Student: The target is human Stonin-2 (STON2): EEEITVDVRDEFSGIVSKGDNQILQHHVLTRIHILSFLSGLAECRLGLNDILVKGNEIVLRQDIMPTTTTKWIKLHECRFHGCVDEDVFHNSRVILFNPLDACRFELMRFRTVFAEKTLPFTLRTATSVNGAEVEVQSWLRMSTGFSANRDPLTQVPCENVMIRYPVPSEWVKNFRRESVLGEKSLKAKVNRGASFGSTSVSGSEPVMRVTLGTAKYEHAFNSIVWRINRLPDKNSASGHPHCFFCHLELGSDREVPSRFANHVNVEFSMPTTSASKASVRSISVEDKTDVRKWVNYSAHYSYQVALGSIW

The starting nanobody, numbered sequentially rather than by an antibody scheme, is: EVQLLESGGGEVQPGGSLRLSCAASGFTFSDHYISWYRQAPGKQREWVSIISEGGQTSYAESVKGRFTISRDNAKNTLYLQMSSLRAEDTAVYYCARDSIAQWNDYFDYWGQGTLVTVKP

Modelled complex:
Amino acid sequence: EEEITVDVRDEFSGIVSKGDNQILQHHVLTRIHILSFLSGLAECRLGLNDILVKGNEIVLRQDIMPTTTTKWIKLHECRFHGCVDEDVFHNSRVILFNPLDACRFELMRFRTVFAEKTLPFTLRTATSVNGAEVEVQSWLRMSTGFSANRDPLTQVPCENVMIRYPVPSEWVKNFRRESVLGEKSLKAKVNRGASFGSTSVSGSEPVMRVTLGTAKYEHAFNSIVWRINRLPDKNSASGHPHCFFCHLELGSDREVPSRFANHVNVEFSMPTTSASKASVRSISVEDKTDVRKWVNYSAHYSYQVALGSIW
Amino acid sequence: EVQLLESGGGEVQPGGSLRLSCAASGFTFSDHYISWYRQAPGKQREWVSIISEGGQTSYAESVKGRFTISRDNAKNTLYLQMSSLRAEDTAVYYCARDSIAQWNDYFDYWGQGTLVTVKP
């Protein structure tokens, strides 16, 4: 059967404010991939919600794709695969191409902006450094717009949430051991070892507690990493924050930091949605009328939450 | 500091013409999409036209064929040539630098506006 699939993937990067996570700066990089199974020399046109084509679209009814947004976006720094006729794009904003046969490839990429005012959740973090002791607390709360719709069929989750708290390697001797598991939704228990033995082991073993997910030190990131599989959780809709706590006692009496870190890194994916509201409005395949057409959306977010006054 | 300064507004008879200008400073003008918006008394601000960094244009349906947006990157100036003016075109016209996908350009910036009055 003849078929074309268009994958639209947004990559949000940015920096947000300490308390309310207002976006201080950001950009979105959108990549569009094609996988097609088309006979002959297929000539295809892709129609995006590009503001420069607003009101000038010439699209057959059969080529119109389901509406996902009423917004129009700005495309900046467009880059194209060699199969795209770039002169046509520069003259008329039409994305005209002959796809590679049965091979998934990146058709184009461009920069744009985040389409919403708020991110799906906020992360407040408080840190203190007192001599050789460091404490970190975070409160994660779903933003109102993302937790207000409780219908599971319409709710788009944040998946594989990773919150990274940078810890200089000089402070860590025994972070290889896990000491804390998530509490309620995962029925995890605060583990070990504080009652015996582990305090007699040399070095500073952190005490970490989370109310959702897991936390451990990960050498790959030089960070304590709080991982949450999916947000919202059943308790997220009640307005209760999800919490992280860490107490770190430094092992060296000569390495007392003045502050913990300048930022916390947040990373997660959202399926079936776009961060920019980039949307495929039309797909046409020249001289064919029975092609199956699929459009998939996904977004990946990776940003810093400021902790210090410099932001 | 980003500044946008509109000029060229005034009174005109129906069917007349005006040319609006917007002088920009404080940023790399040639790298940005720049737009015209307008706001009639008692109404919401509405988009009029936009021009890309490469000079491609788009217009609101209500002004298509009558208004022409252009830019002169050497002078850091945006223009709106208005012709066949109608009473409903009466508004304060604003130029705006819309947000673009760059690390430090999150905010939209607006000029103070210039008044266009089409006498009935």

Tutor: All structures and effects on binding here are computed predictions, with no experimental test.

Student: What does swapping binder Ile100 to Asp, in CDR3, do?

Tutor: The result is superior by the score and becomes the best design so far. The starting nanobody has no reliable placement, whereas this one settles with Asp100 just grazing target Val113. So faint a contact doesn't explain the gain.

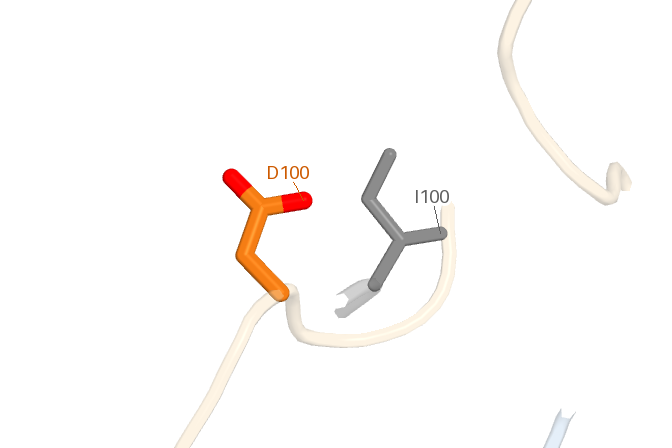
Binder Ile100 to Asp, with the old binder overlaid on the new pose, the old side chain gray, the new orange, and no target residue (blue elsewhere) near enough to draw. Dashes in these pictures mark polar contacts in a single prediction; the text follows the consensus of the predictions, so the two can differ.

Student: What about Gln56 to Asn in CDR2, with Ala101 to Tyr and Trp103 to Asn in CDR3?

Tutor: The score is about level, so none is kept. Binder position 56 retains its hydrogen bond to the target's His90 backbone. Tyr101 rests against target His76 and hydrogen-bonds to Glu77, while position 103 loses its packing on target Lys117. The pose shifts, and gains and losses may cancel.

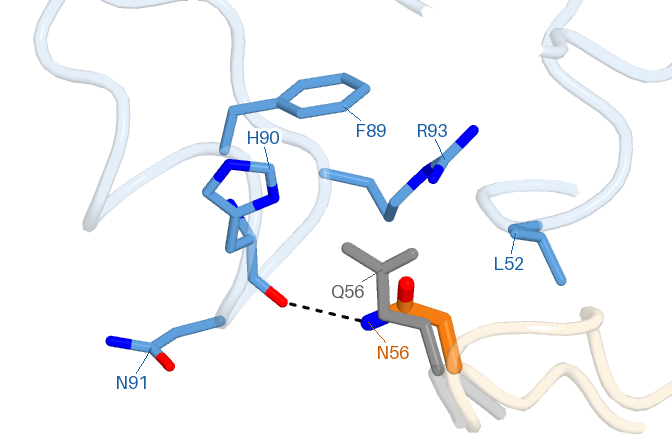
Binder Gln56 to Asn, with target Leu52, His90 and Arg93.

Student: And Tyr33 to Phe in CDR1, Gln56 to Glu, and Asn104 to Gln in CDR3?

Tutor: That design is far inferior by the score, with no dependable pose. Tyr33 had packed against target Ile51, Leu52, Lys74 and His76 and hydrogen-bonded to the Leu75 backbone. Phenylalanine lacks the hydroxyl for such a bond, a plausible cause, though the other swaps could contribute.

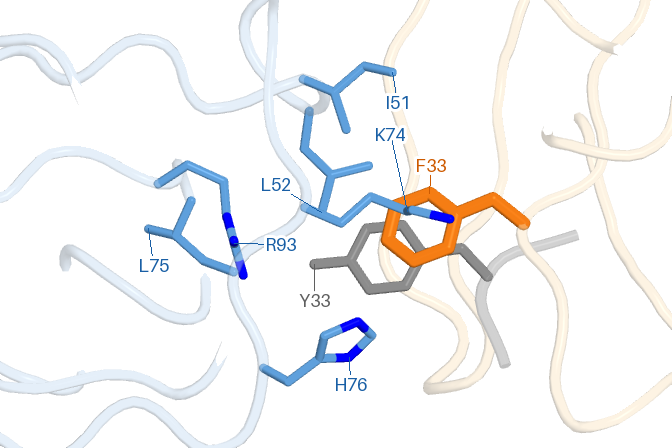
Binder Tyr33 to Phe, with target Ile51, Leu52, Lys74, Leu75 and His76.

Student: How do Ile50 to Met and Ser58 to Val in CDR2 fare alongside Asp98 to Trp in CDR3?

Tutor: By the score they are far inferior, and the placement becomes uncertain. The original residues lie against target Ile51, Leu52 and Lys74, respectively. Longer or bulkier replacements may crowd that surface, and tryptophan removes a negative charge beside the lysine.

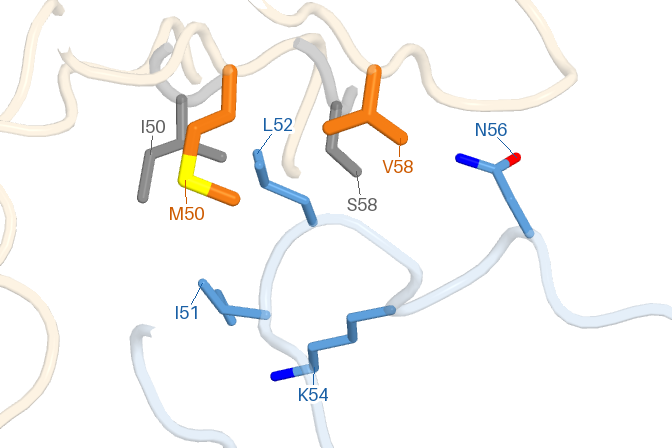
Binder Ser58 to Val and Ile50 to Met, with target Ile51, Leu52, Lys54 and Asn56.

Student: What follows from Gln56 to Asp, plus Gln102 to Pro and Trp103 to Glu in CDR3?

Tutor: This step is far superior by the score, and all three swaps carry forward. Asp56 forms a salt bridge with target Arg93, where glutamine only packed, and hydrogen-bonds to His90. Pro102 skims target Phe114 and Ala115 as glutamine did, while position 103 leaves target Lys117 and just brushes Lys71. Binder Glu53 and Tyr59 also gain hydrogen bonds. The charge pairing is an appealing explanation, but no variant isolates it.

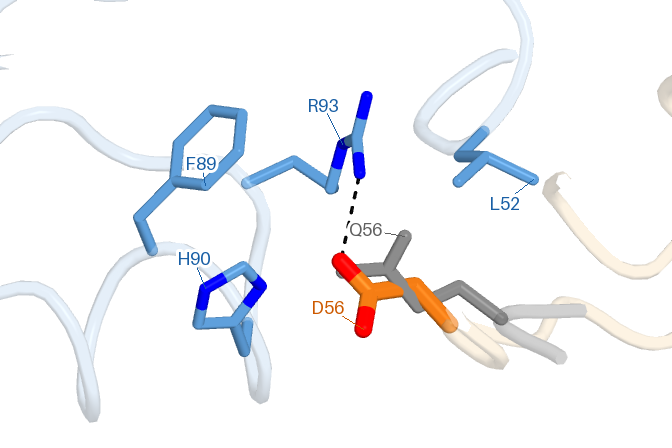
Binder Gln56 to Asp, with target Phe89, His90 and Arg93.

Student: Suppose we take Asp31 to Tyr in CDR1 and Ser58 to Gln?

Tutor: The pair is inferior by the score to the best design so far. Tyr31 gains a backbone hydrogen bond to target His76, which aspartate scarcely reached. Gln58 preserves serine's hydrogen bonds to target Leu52 and Asn56 but not its packing on Leu52, and binder Tyr59 loses its bond to target Asn56. Those losses may outweigh the gains.

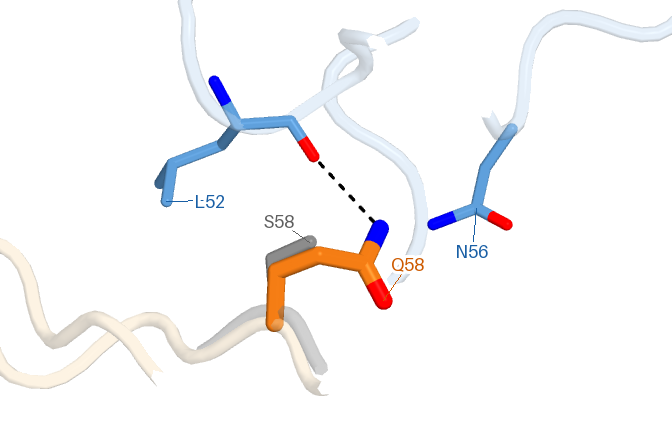
Binder Ser58 to Gln, with target Leu52 and Asn56.

Student: What about Ser58 to His with Pro102 to Asn?

Tutor: It is roughly a tie, so neither stays. His58 packs against target Leu52 and Val53 and still bonds to Asn56, but drops the Leu52 backbone bond. Asn102 adds hydrogen bonds to the backbones of target Val113 and Ser276. Meanwhile binder Tyr33 loses packing on target Leu75 and His76, perhaps offsetting the additions.

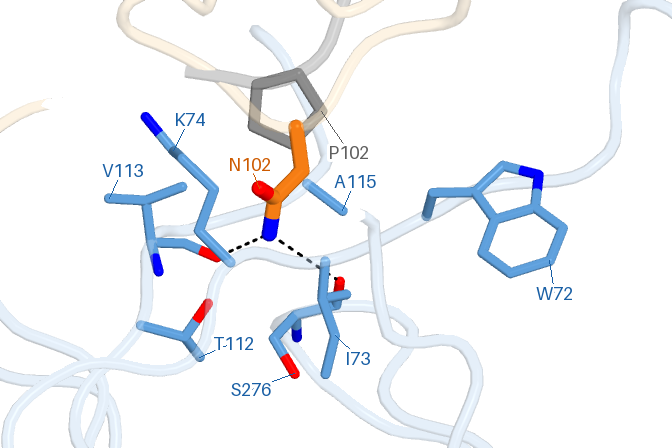
Binder Pro102 to Asn, with target Ile73, Val113, Ala115 and Ser276.

Student: And Ser58 to Leu with Asp100 to Leu?

Tutor: The score rates this far inferior, and no convincing pose emerges. Leucine's side chain cannot hydrogen-bond to target Leu52 or Asn56 as serine's can. Asp100 had no consistent contact to lose, although leucine there recalls the starting isoleucine. Either hydrophobic swap could be responsible.

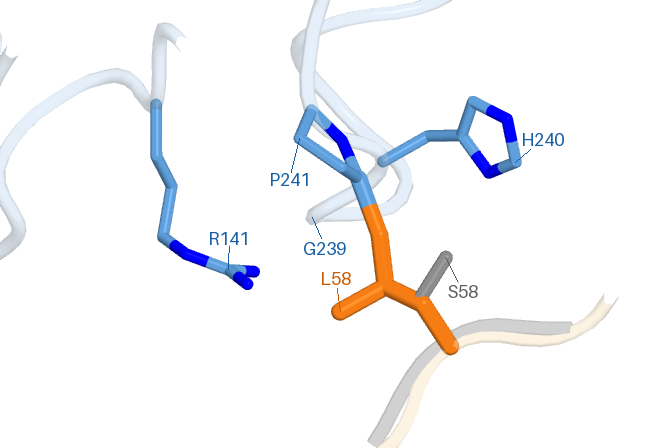
Binder Ser58 to Leu, with the old binder overlaid on the new pose, beside target Arg141, His240 and Pro241.

Student: How does Ser58 to Asn do with Ala101 to Tyr?

Tutor: It is superior by the score, giving a new best design so far. Asn58 keeps serine's contacts and adds hydrogen bonds to the backbones of target Ile51 and Lys54. Its short amide, both donor and acceptor, seems suited to this stretch of backbone. Tyr101 leans on target Val113, where alanine had no lasting contact. The pose also shifts, bringing binder Asp100 against target His76 while shedding some other contacts, so neither swap earns sole credit.

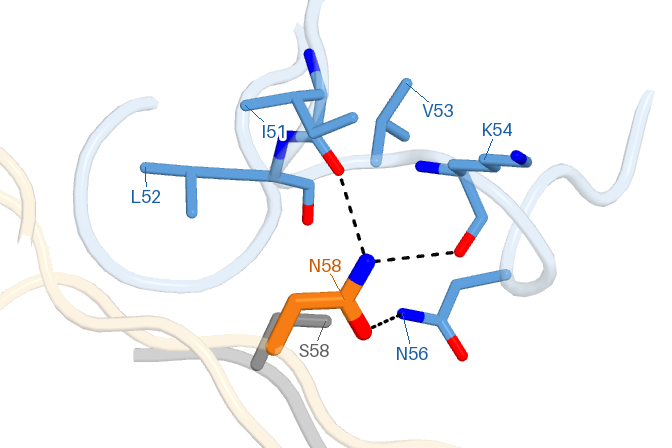
Binder Ser58 to Asn, with target Ile51, Leu52, Lys54 and Asn56.

Student: What happens with Tyr33 to Asp and Glu103 to Val?

Tutor: They leave the design far inferior by the score, without a settled pose. Glu103 only grazed target Lys71, whereas Tyr33 nestled among target Ile51, Leu52 and Lys74 through His76. Replacing that ring with a small charged group is the likelier cause.

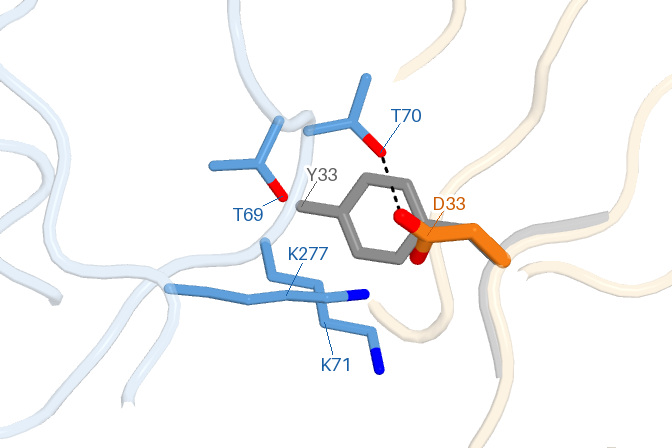
Binder Tyr33 to Asp, with the old binder overlaid on the new pose, beside target Thr69, Thr70, Lys71 and Lys277.

Student: And Asp31 to Gln alone?

Tutor: The score is essentially unchanged, so Asp31 stays. Either residue hardly reaches target His76, which suggests a peripheral position. Contacts elsewhere rearrange, including a new salt bridge between binder Glu103 and target Lys71, without net benefit.

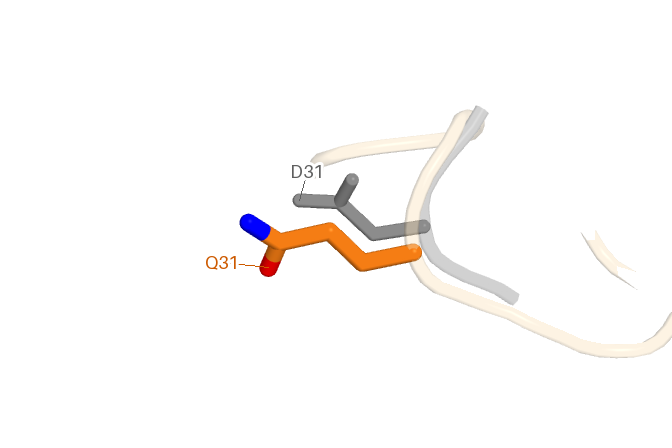
Binder Asp31 to Gln, with no target residue near enough to draw.

Student: What about Glu53 to Ile in CDR2, with Asn58 to Ser?

Tutor: This comes out far inferior by the score, and its placement is unreliable. Isoleucine cannot reproduce glutamate's hydrogen bonding to target His76, and serine lacks the amide that suited the target backbone. Earlier designs hold a pose with Ser58, which casts suspicion on Ile53, but they predate the latest shift in pose.

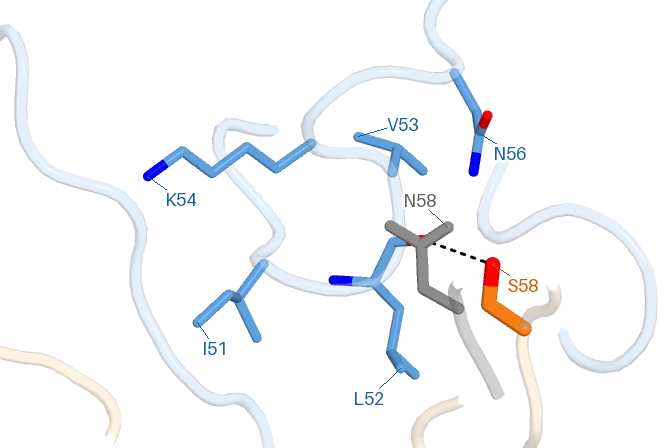
Binder Asn58 to Ser, with target Ile51, Leu52, Lys54 and Asn56.

Student: How does binder Ser52 to Leu, in CDR2, fare alone?

Tutor: That single swap is far inferior by the score and leaves no trustworthy pose. The serine only brushes the target's Leu52, so lost contact explains little. More likely a bulky side chain doesn't fit there, or it distorts CDR2.

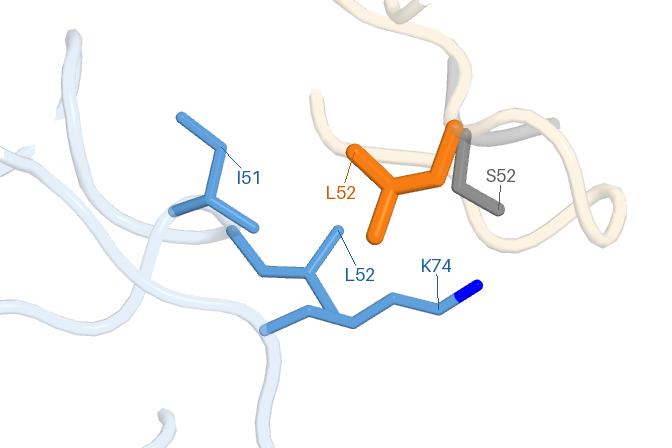
Binder Ser52 to Leu, with the old binder overlaid on the new pose, beside target Ile51, Leu52 and Lys74.

Student: And Tyr33 to His with Asn58 to Ser?

Tutor: By the score it is far inferior, with no clear placement. Histidine is aromatic but shorter than tyrosine, and probably cannot reach the target's Leu75 backbone while keeping the packing. Losing Asn58's backbone bonds may also matter, since both steps that restore serine fare badly.

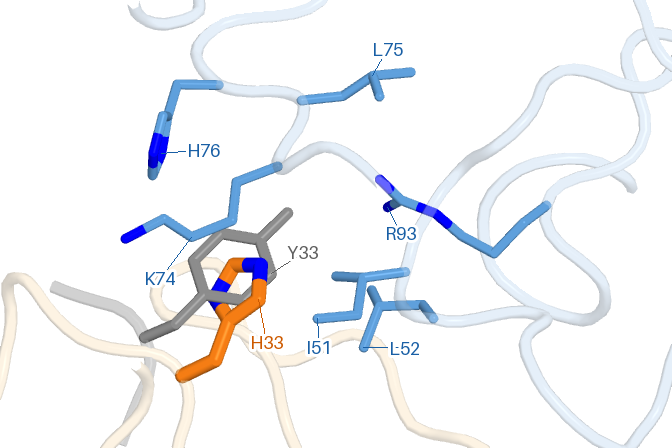
Binder Tyr33 to His, with target Ile51, Leu52, Lys74, Leu75 and His76.

Student: Which design is best overall?

Tutor: The one carrying Gln56 to Asp, Ser58 to Asn, Ile100 to Asp, Ala101 to Tyr, Gln102 to Pro and Trp103 to Glu. It is far superior to the start by the score, with a confidently predicted interface. Its sequence is: EVQLLESGGGEVQPGGSLRLSCAASGFTFSDHYISWYRQAPGKQREWVSIISEGGDTNYAESVKGRFTISRDNAKNTLYLQMSSLRAEDTAVYYCARDSDYPENDYFDYWGQGTLVTVKP

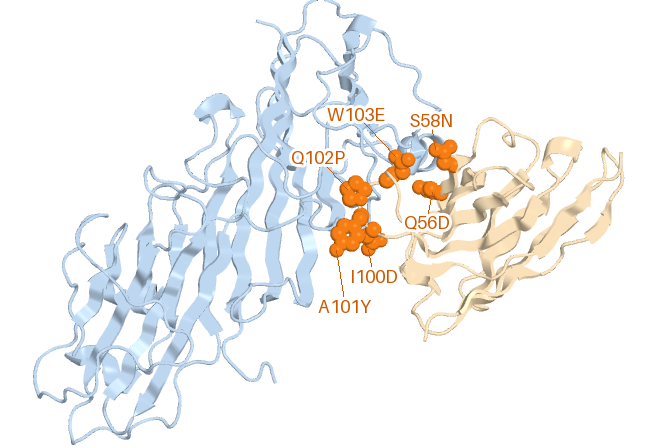
The whole final complex, with the target pale blue, the binder pale orange and side chains that differ from the start as orange spheres.

Student: So what does this target want from a binder?

Tutor: The predictions favor tyrosine at binder position 33, with its ring among target Ile51, Leu52, Lys74 and His76 and a hydrogen bond to the Leu75 backbone. In CDR2 they favor Ile50 against target Ile51, along with well-placed polar groups: Glu53 at target His76, a short acidic Asp56 at target His90 and Arg93, and Asn58 bonding to the backbone of target Ile51, Leu52 and Lys54.

In CDR3 they favor Asp98 beside target Lys74, aspartate over isoleucine at 100 near target His76, and the rings of Tyr101 and Pro102 against target Val113 and Ile73, respectively.

They disfavor bulk at binder position 52 and, on the weaker evidence of combined swaps, replacing Tyr33, putting tryptophan at 98, or placing hydrophobic side chains at 53 or 58.